The starting design is a 65-residue minibinder that lays two helices against a largely helical site on its target, a bacterial hemerythrin-like domain-containing protein.

Target sequence: MALKWKEQYSTGVWWQDKQHKELFDRLGMLLDALEHSRVREDISTLFEYLESYAIRHFSSEEASMERTGYSGRRAHSGEHRRFLQELAALKSEFEEAATLALIIKVQRQLAEWFVSHIGNMDKSLGAFLRAQEAKHEAVVNC

Starting binder sequence: MSLEEEFAKLLEEIKSYNINALSNNAGSGSFDPKRSKNYAEEIDKLYDEAEKVAKEMDEEEKKKQ

Here is the predicted structure of the unmutated complex.
Amino acid sequence: MALKWKEQYSTGVWWQDKQHKELFDRLGMLLDALEHSRVREDISTLFEYLESYAIRHFSSEEASMERTGYSGRRAHSGEHRRFLQELAALKSEFEEAATLALIIKVQRQLAEWFVSHIGNMDKSLGAFLRAQEAKHEAVVNC
Amino acid sequence: MSLEEEFAKLLEEIKSYNINALSNNAGSGSFDPKRSKNYAEEIDKLYDEAEKVAKEMDEEEKKKQ
């Protein structure tokens, strides 16, 4: 079953929306891997893909916050760092005891984090970025 | 229904809910706090059940060894 993107999930910022879709694709890959008993050896690779993509997404947001002087930058970046720390701890736990129950717990924790982060942090940043774009367009068109 | 089939069905339901979690009050024409609470309860039940089934599958795998 393919994941379906809807306009109500949008921050209104195209690169955020694109990257959020790709993050949920990676979470979907983790669930797909769990459905096939032979992919336990590949789960570490999926963690690496998810981590690598999260770093890219966080870097894009952090660069935007720094460039624009977004006042929420410190708190937002703090959540990004905490996520990466938690992900590293979960990867270490998986390496010690690779069970299906642990993978579900991990996936649950990551999905809950992304839902909360998008709704609370990324939408606020997206609204700010859209307001900045509107001010730039008004200046240019004058 | 086998344990594996039950697990796969639960995972597909969870995958669908992960997308719908982003729709929680976002972009809708009106806010509905009752819908948001019910959604959170439903996905929690799905995850709880998936963890239970996964534990049973892990126990069965141990017995094969």

Binder helix 1 runs from target Leu34 and Glu35 to a patch around target Tyr9, Phe24 and Val115. Helix 2 follows the target from Thr99 to Arg108, where binder Asp44, Asp48 and Glu51 form salt bridges. All structures and outcomes here come from computation rather than experiment. Each variant is made from, and compared with, the best design so far, called the reference.

## Variant 1: D58L

Binder Asp58, in helix 2, rests against target Thr99 and Leu100 and hydrogen-bonds to the backbone of Leu100 and Ala101. The binder bearing D58L is predicted to fall far short of the reference, and the mutation is discarded. No reliable binding arrangement emerges. Aspartate probably caps the exposed backbone NH groups at the start of a target helix, which a leucine side chain cannot do.

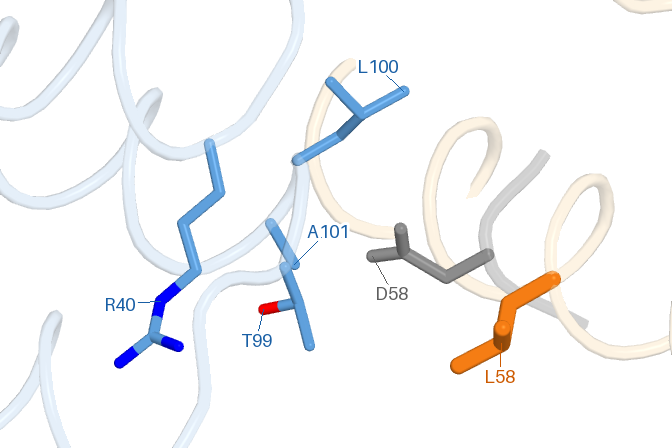
D58L near target Thr99, Leu100 and Ala101, with the old side chain gray, the new one orange and target residues blue. Only one of the repeated predictions is pictured each time, with dashes for its possible hydrogen bonds; only those that persist from model to model count as bonds in the text.

## Variant 2: K15E

Binder Lys15, in helix 1, touches target Gly28 and Leu31 and forms a salt bridge with Asp32. Should the binder carry K15E, its affinity is expected to fall, so lysine stays. Glutamate puts a negative charge beside target Asp32, likely turning attraction into repulsion. Binder Ile19 also loses its backbone hydrogen bond to target Tyr9.

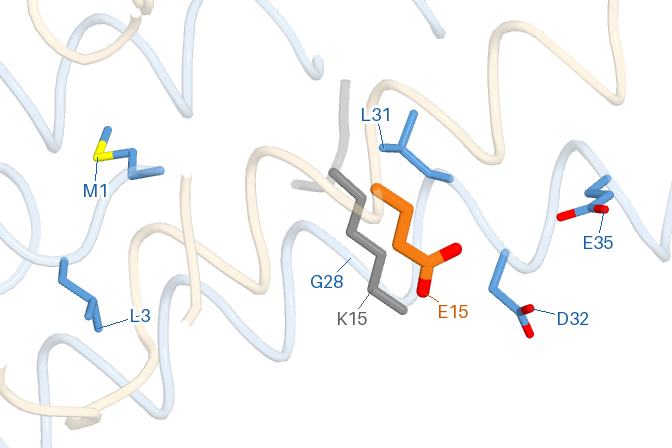
K15E with target Gly28, Leu31, Asp32 and Glu35.

## Variant 3: A50K

Binder Ala50, in helix 2, sits against target Ile104. The A50K variant's modelled grip is far looser than before, and alanine is retained. The variant cannot be placed with confidence, plausibly because a long, charged side chain does not fit where a methyl group meets a hydrophobic surface.

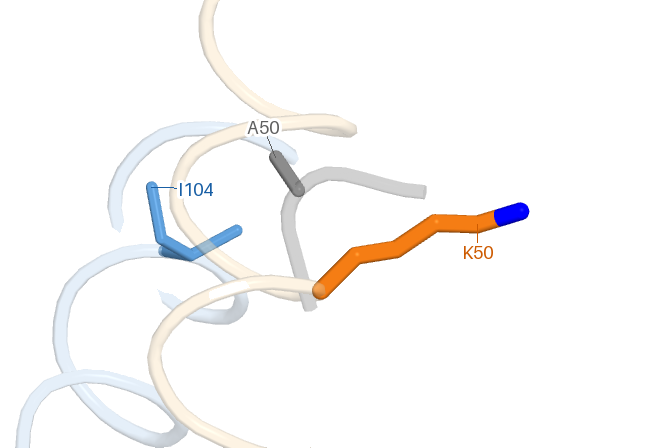
A50K beside target Ile104, with the variant laid onto the reference pose.

## Variant 4: E12H, L22M and M57L

Binder Glu12 lies near target Asp32 and Glu35; binder Leu22 contacts target Tyr9, Phe24, Val115 and Ile118; and binder Met57 touches target Leu100. In the prediction, this variant behaves much like the reference, which stands.

His12 only grazes target Glu35, Met22 meets target Trp5, Tyr9 and Phe24, and Leu57 stays on target Leu100. The mutations may each matter little, or their effects may cancel.

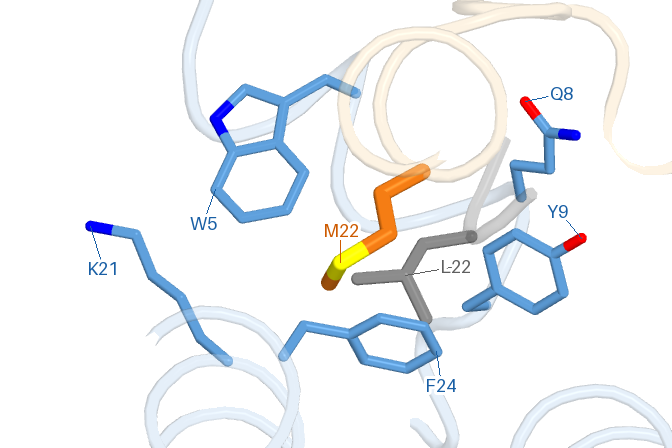
L22M with target Trp5, Tyr9 and Phe24, the old binder laid onto the new pose.

## Variant 5: A26N

Binder Ala26, late in helix 1, just brushes target Gln8 and Lys123. The binder bearing A26N is predicted to perform like the reference and is not adopted. Asparagine finds no lasting partner, so its amide apparently adds nothing to the interface.

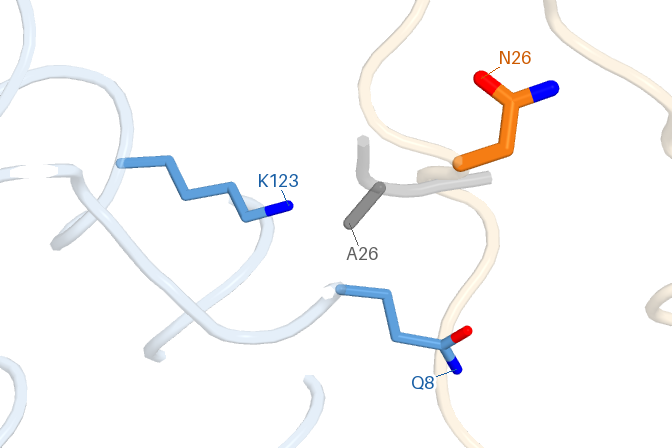
A26N with target Gln8 and Lys123.

## Variant 6: E12L, L22F and D48Y

Binder Glu12 touches target Glu35, binder Leu22 occupies the patch around target Tyr9, and binder Asp48 pairs with target Arg108. With all three mutations, computed affinity falls, and the reference is unchanged.

Neither Leu12 nor Tyr48 holds a steady contact, while Phe22 lies against target Tyr9, Phe24 and Val115. Target Arg108 loses its salt bridges to binder positions 48 and 51. That is a plausible cost, though no mutation is isolated here.

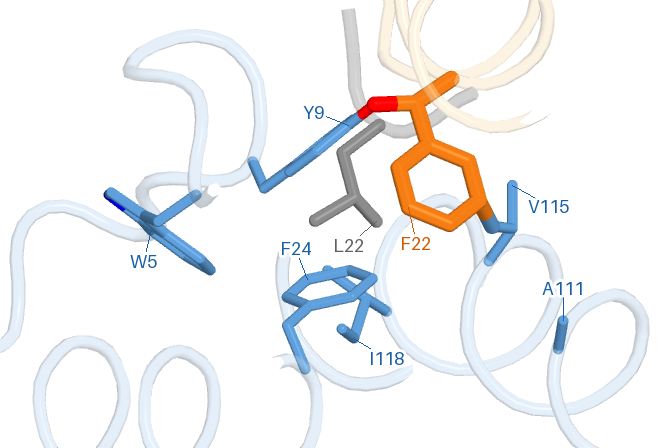
L22F with target Tyr9, Phe24, Val115 and Ile118.

## Variant 7: M57L

Binder Met57, which leans on target Leu100 from helix 2, now changes alone. The M57L variant's predicted grip is about as tight as before, so methionine remains. Leucine keeps the contact, suggesting that another hydrophobic side chain serves equally well, even though binder Ala50 parts from target Ile104.

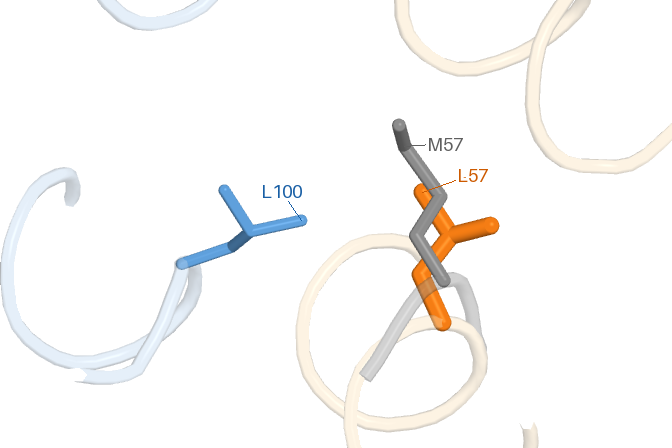
M57L beside target Leu100.

## Variant 8: M57Q

The same binder methionine, against target Leu100, becomes glutamine. Variant M57Q is modelled as a weaker binder and is set aside. Glutamine still reaches Leu100, and binder Ala50 again parts from target Ile104, so the contacts do not distinguish it from M57L. The likely difference is chemical: a polar amide suits a leucine neighbor poorly.

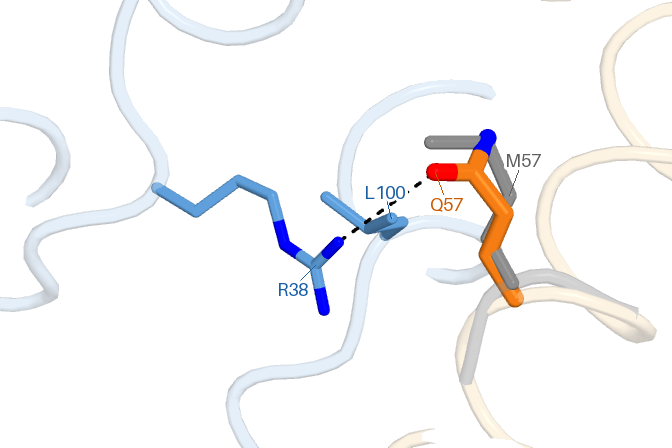
M57Q with target Arg38 and Leu100.

## Variant 9: I19L, S23A and Y47K

Binder Ile19 contacts target Leu3, Lys4 and Tyr9, and binder Ser23 touches target Gln8 and Tyr9. Binder Tyr47 lies along target Gln107 and Arg108, hydrogen-bonding to the former. The binder bearing these mutations is predicted to underperform the reference by a wide margin, and none is kept.

It has no dependable pose to inspect. A lysine near target Arg108 could be repelled, but the other mutations may also contribute.

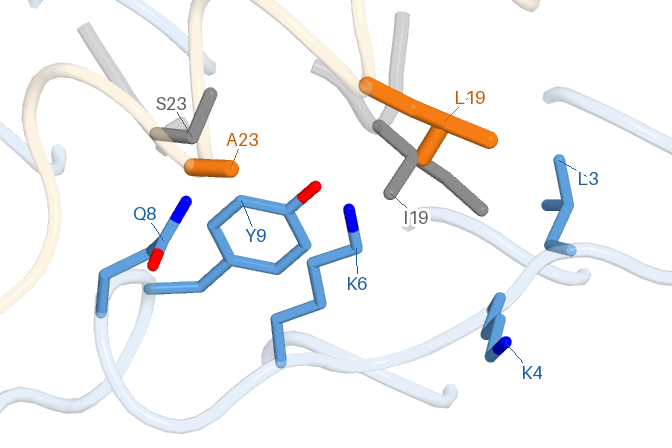
I19L and S23A with target Leu3, Lys4, Gln8 and Tyr9, the variant laid onto the reference pose.

## Variant 10: N18L

Binder Asn18, in helix 1, makes only glancing contact with target Phe24, Leu31, Gln107 and Ala111. Should the binder carry N18L, its affinity is expected to rise, and this variant becomes the reference.

Leucine settles against target Ala111, and probably suits these mostly nonpolar surroundings better than an amide does. Other contacts shift too: binder Phe7 gains target Leu100, and binder Glu12 and Ile19 engage target Met1. Among the losses is the salt bridge from binder Lys15 to target Asp32.

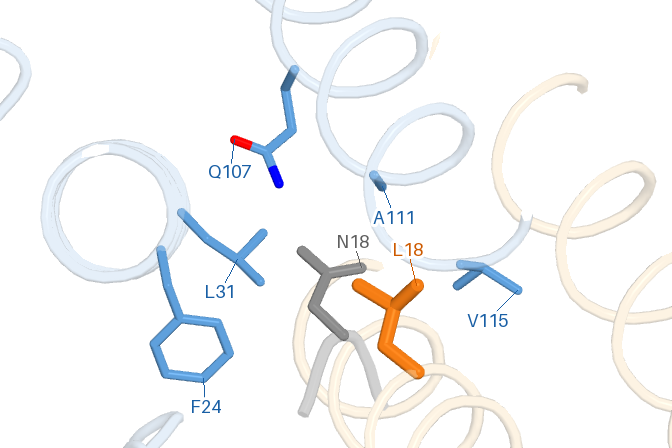
N18L with target Phe24, Leu31, Gln107 and Ala111.

## Variant 11: K15L

In the new reference, binder Lys15 lies on target Leu31, pairs with Glu35 and hydrogen-bonds to the backbone of Met1. The K15L variant's computed grip is much looser, and it is dropped. Its placement on the target is uncertain. Leucine can form neither of lysine's polar interactions, which likely accounts for the loss.

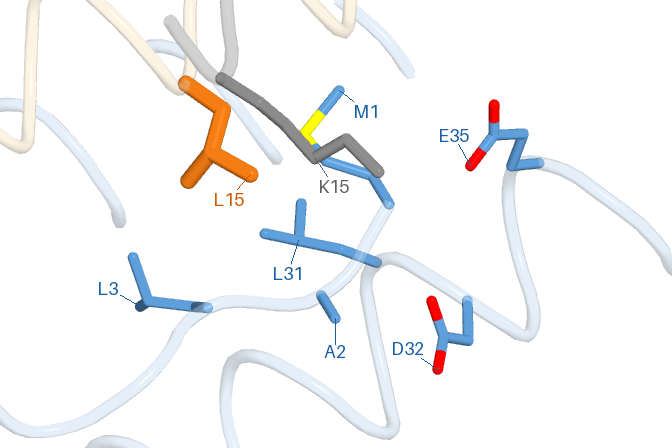
K15L with target Met1, Leu31, Asp32 and Glu35.

## Variant 12: K15Y

Tyrosine next replaces binder Lys15 among target Met1, Leu31 and Glu35. Variant K15Y behaves in the prediction as a severely compromised binder, so lysine again stays.

Tyrosine contacts target Met1, Ala2, Leu3 and Leu31 and hydrogen-bonds to the Ala2 backbone, but the salt bridge is gone. Together, the substitutions at position 15 suggest that extra packing cannot replace a positive charge beside target Asp32 and Glu35.

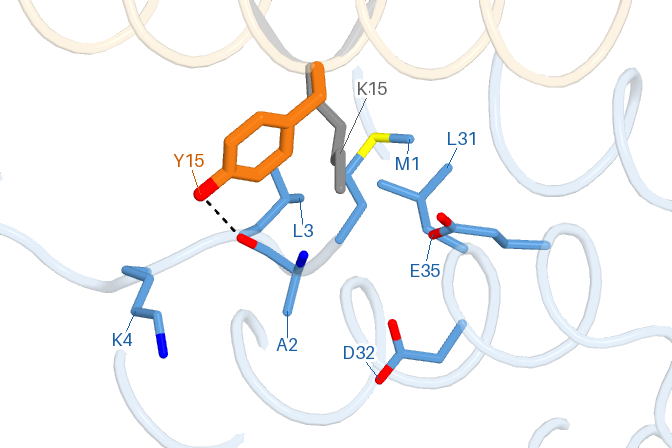
K15Y with target Met1, Ala2, Leu3, Leu31 and Glu35.

## Variant 13: E12D

Binder Glu12 hydrogen-bonds to the backbone of target Met1 and touches the like-charged Glu35. The binder bearing E12D is predicted to match the reference, which is retained. The shorter aspartate loses the hydrogen bond and remains near Glu35, while binder Lys15 regains its bridge to target Asp32. These changes may offset one another.

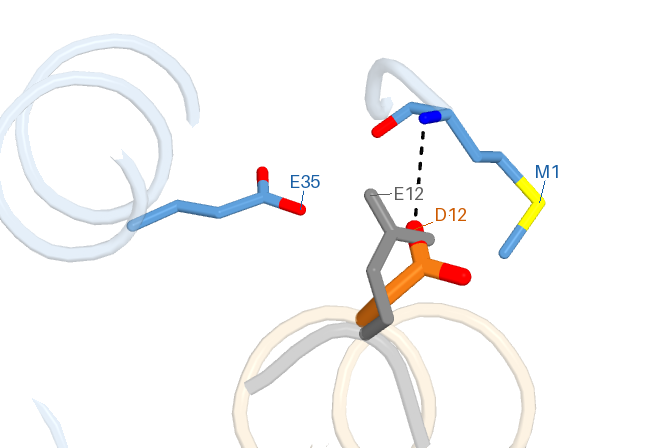
E12D with target Met1 and Glu35.

## Variant 14: Y47V

Binder Tyr47 now spreads across target Gln107, Arg108 and Ala111. Should the binder carry Y47V, its predicted affinity falls sharply, so tyrosine is kept. No convincing complex forms in the model. Valine is probably too short to cover this surface, and its branched side chain is also less suited to a helix.

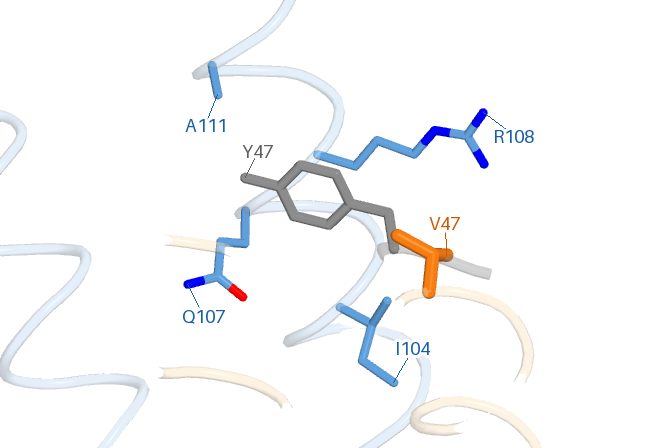
Y47V with target Ile104, Gln107, Arg108 and Ala111.

## Variant 15: S23D

Binder Ser23, in helix 1, hydrogen-bonds to target Gln8. The S23D variant's modelled grip is tighter than before, and S23D joins N18L in the reference. Aspartate keeps the bond to target Gln8, adds one to Tyr9 and forms a salt bridge with Lys6. A carboxylate appears to complement this polar cluster more fully than a hydroxyl.

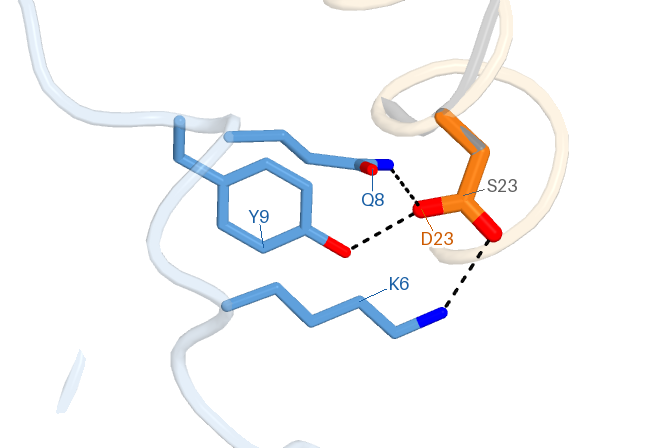
S23D with target Lys6, Gln8 and Tyr9.

## Variant 16: L11F, L22F and E51N

Binder Leu11 rests on target Leu34 and Glu35, and binder Leu22 on target Tyr9, Phe114 and Val115. Binder Glu51 touches target Ile104 and Lys105 and pairs with Arg108. This variant is computed to be a much poorer binder and is not carried forward.

Phe11 leaves target Leu34 for Ile103, Ile104 and Gln107, and binder Phe7 also loses Leu34. Phe22 adds target Leu3 and Phe24, while Asn51 forms no salt bridge. Disturbed packing and the missing charge are both plausible causes, but they cannot be separated.

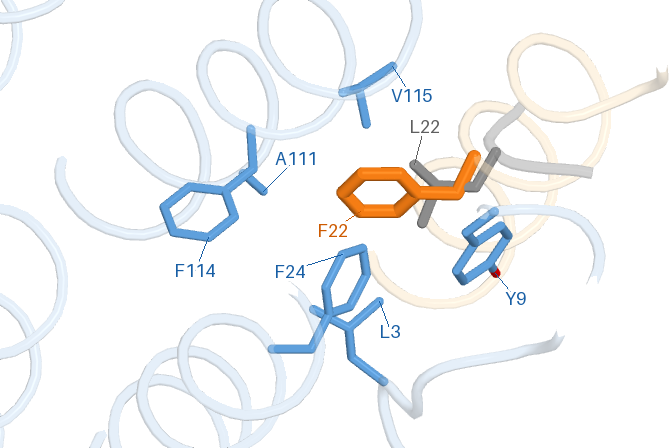
L22F with target Leu3, Tyr9, Phe24, Phe114 and Val115.

## Variant 17: A21L, L22Y and A26I

Binder Ala21 touches target Val115; binder Leu22 meets target Tyr9, Phe114 and Val115; and binder Ala26 now lies against target Gln8 and Tyr9. The binder bearing all three mutations is predicted to outperform the reference and takes its place.

Leu21 stays on target Val115. Tyr22 adds target Leu3 and Phe24 and hydrogen-bonds to the backbone of Ala111. Ile26 contacts target Tyr9, Phe114, Val115 and Ile118, and makes a backbone hydrogen bond to Lys123. The larger side chains probably fill this hydrophobic patch better, though the credit belongs to the set.

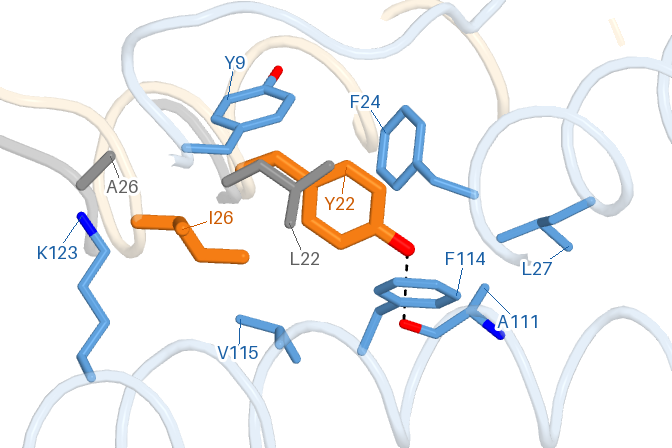
L22Y and A26I with target Tyr9, Phe24, Ala111, Phe114, Val115 and Lys123.

## Variant 18: E12I

Binder Glu12 still lies against target Glu35. Should the binder carry E12I, its affinity is expected to hold steady, and the reference stands. Isoleucine keeps the contact without the negative charge, which suggests that the repulsion costs little.

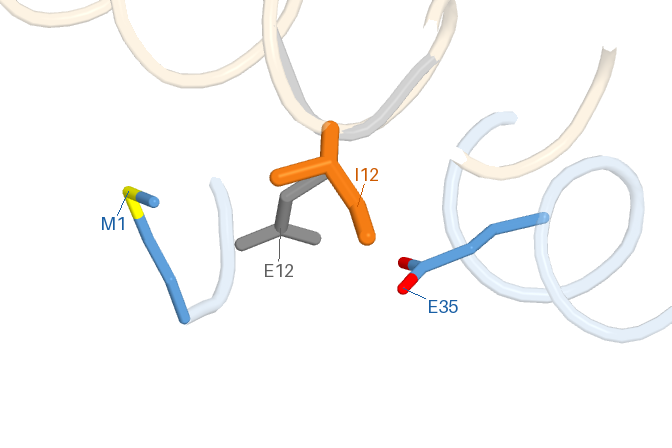
E12I with target Met1 and Glu35.

## The resulting design

The best design is variant 17, which carries N18L, A21L, L22Y, S23D and A26I. It is predicted to bind far better than the starting design, and its interface is modelled with confidence.

Final binder sequence: MSLEEEFAKLLEEIKSYLINLYDNNIGSGSFDPKRSKNYAEEIDKLYDEAEKVAKEMDEEEKKKQ

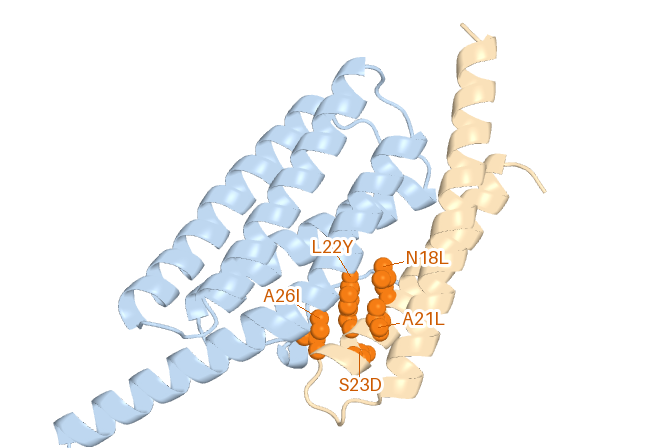
The whole final complex, with the target pale blue, the binder pale orange and side chains that differ from the start as orange spheres.

On binder helix 1, the predictions favor lysine at 15 beside target Asp32 and Glu35, leucine at 18 against target Ala111, and aspartate at 23 facing target Lys6, Gln8 and Tyr9. They also favor binder Leu21, Tyr22 and Ile26 as a group over the hydrophobic patch around target Phe114 and Val115. Binder Phe7 and Leu11 cover target Leu34, although neither is varied alone.

On helix 2, they favor the starting chemistry: a broad tyrosine at 47, a small alanine at 50, methionine or leucine at 57, and aspartate at 58 to bond with the target backbone. Acidic residues around target Arg108 also seem worth keeping, though that evidence comes from combined mutations.

Binder position 12 tolerates change without evident gain. The predictions argue against removing the positive charge at 15, shrinking 47 to valine, putting a long charged residue at 50 or a polar one at 57, and trading the hydrogen bonds at 58 for a hydrophobic side chain.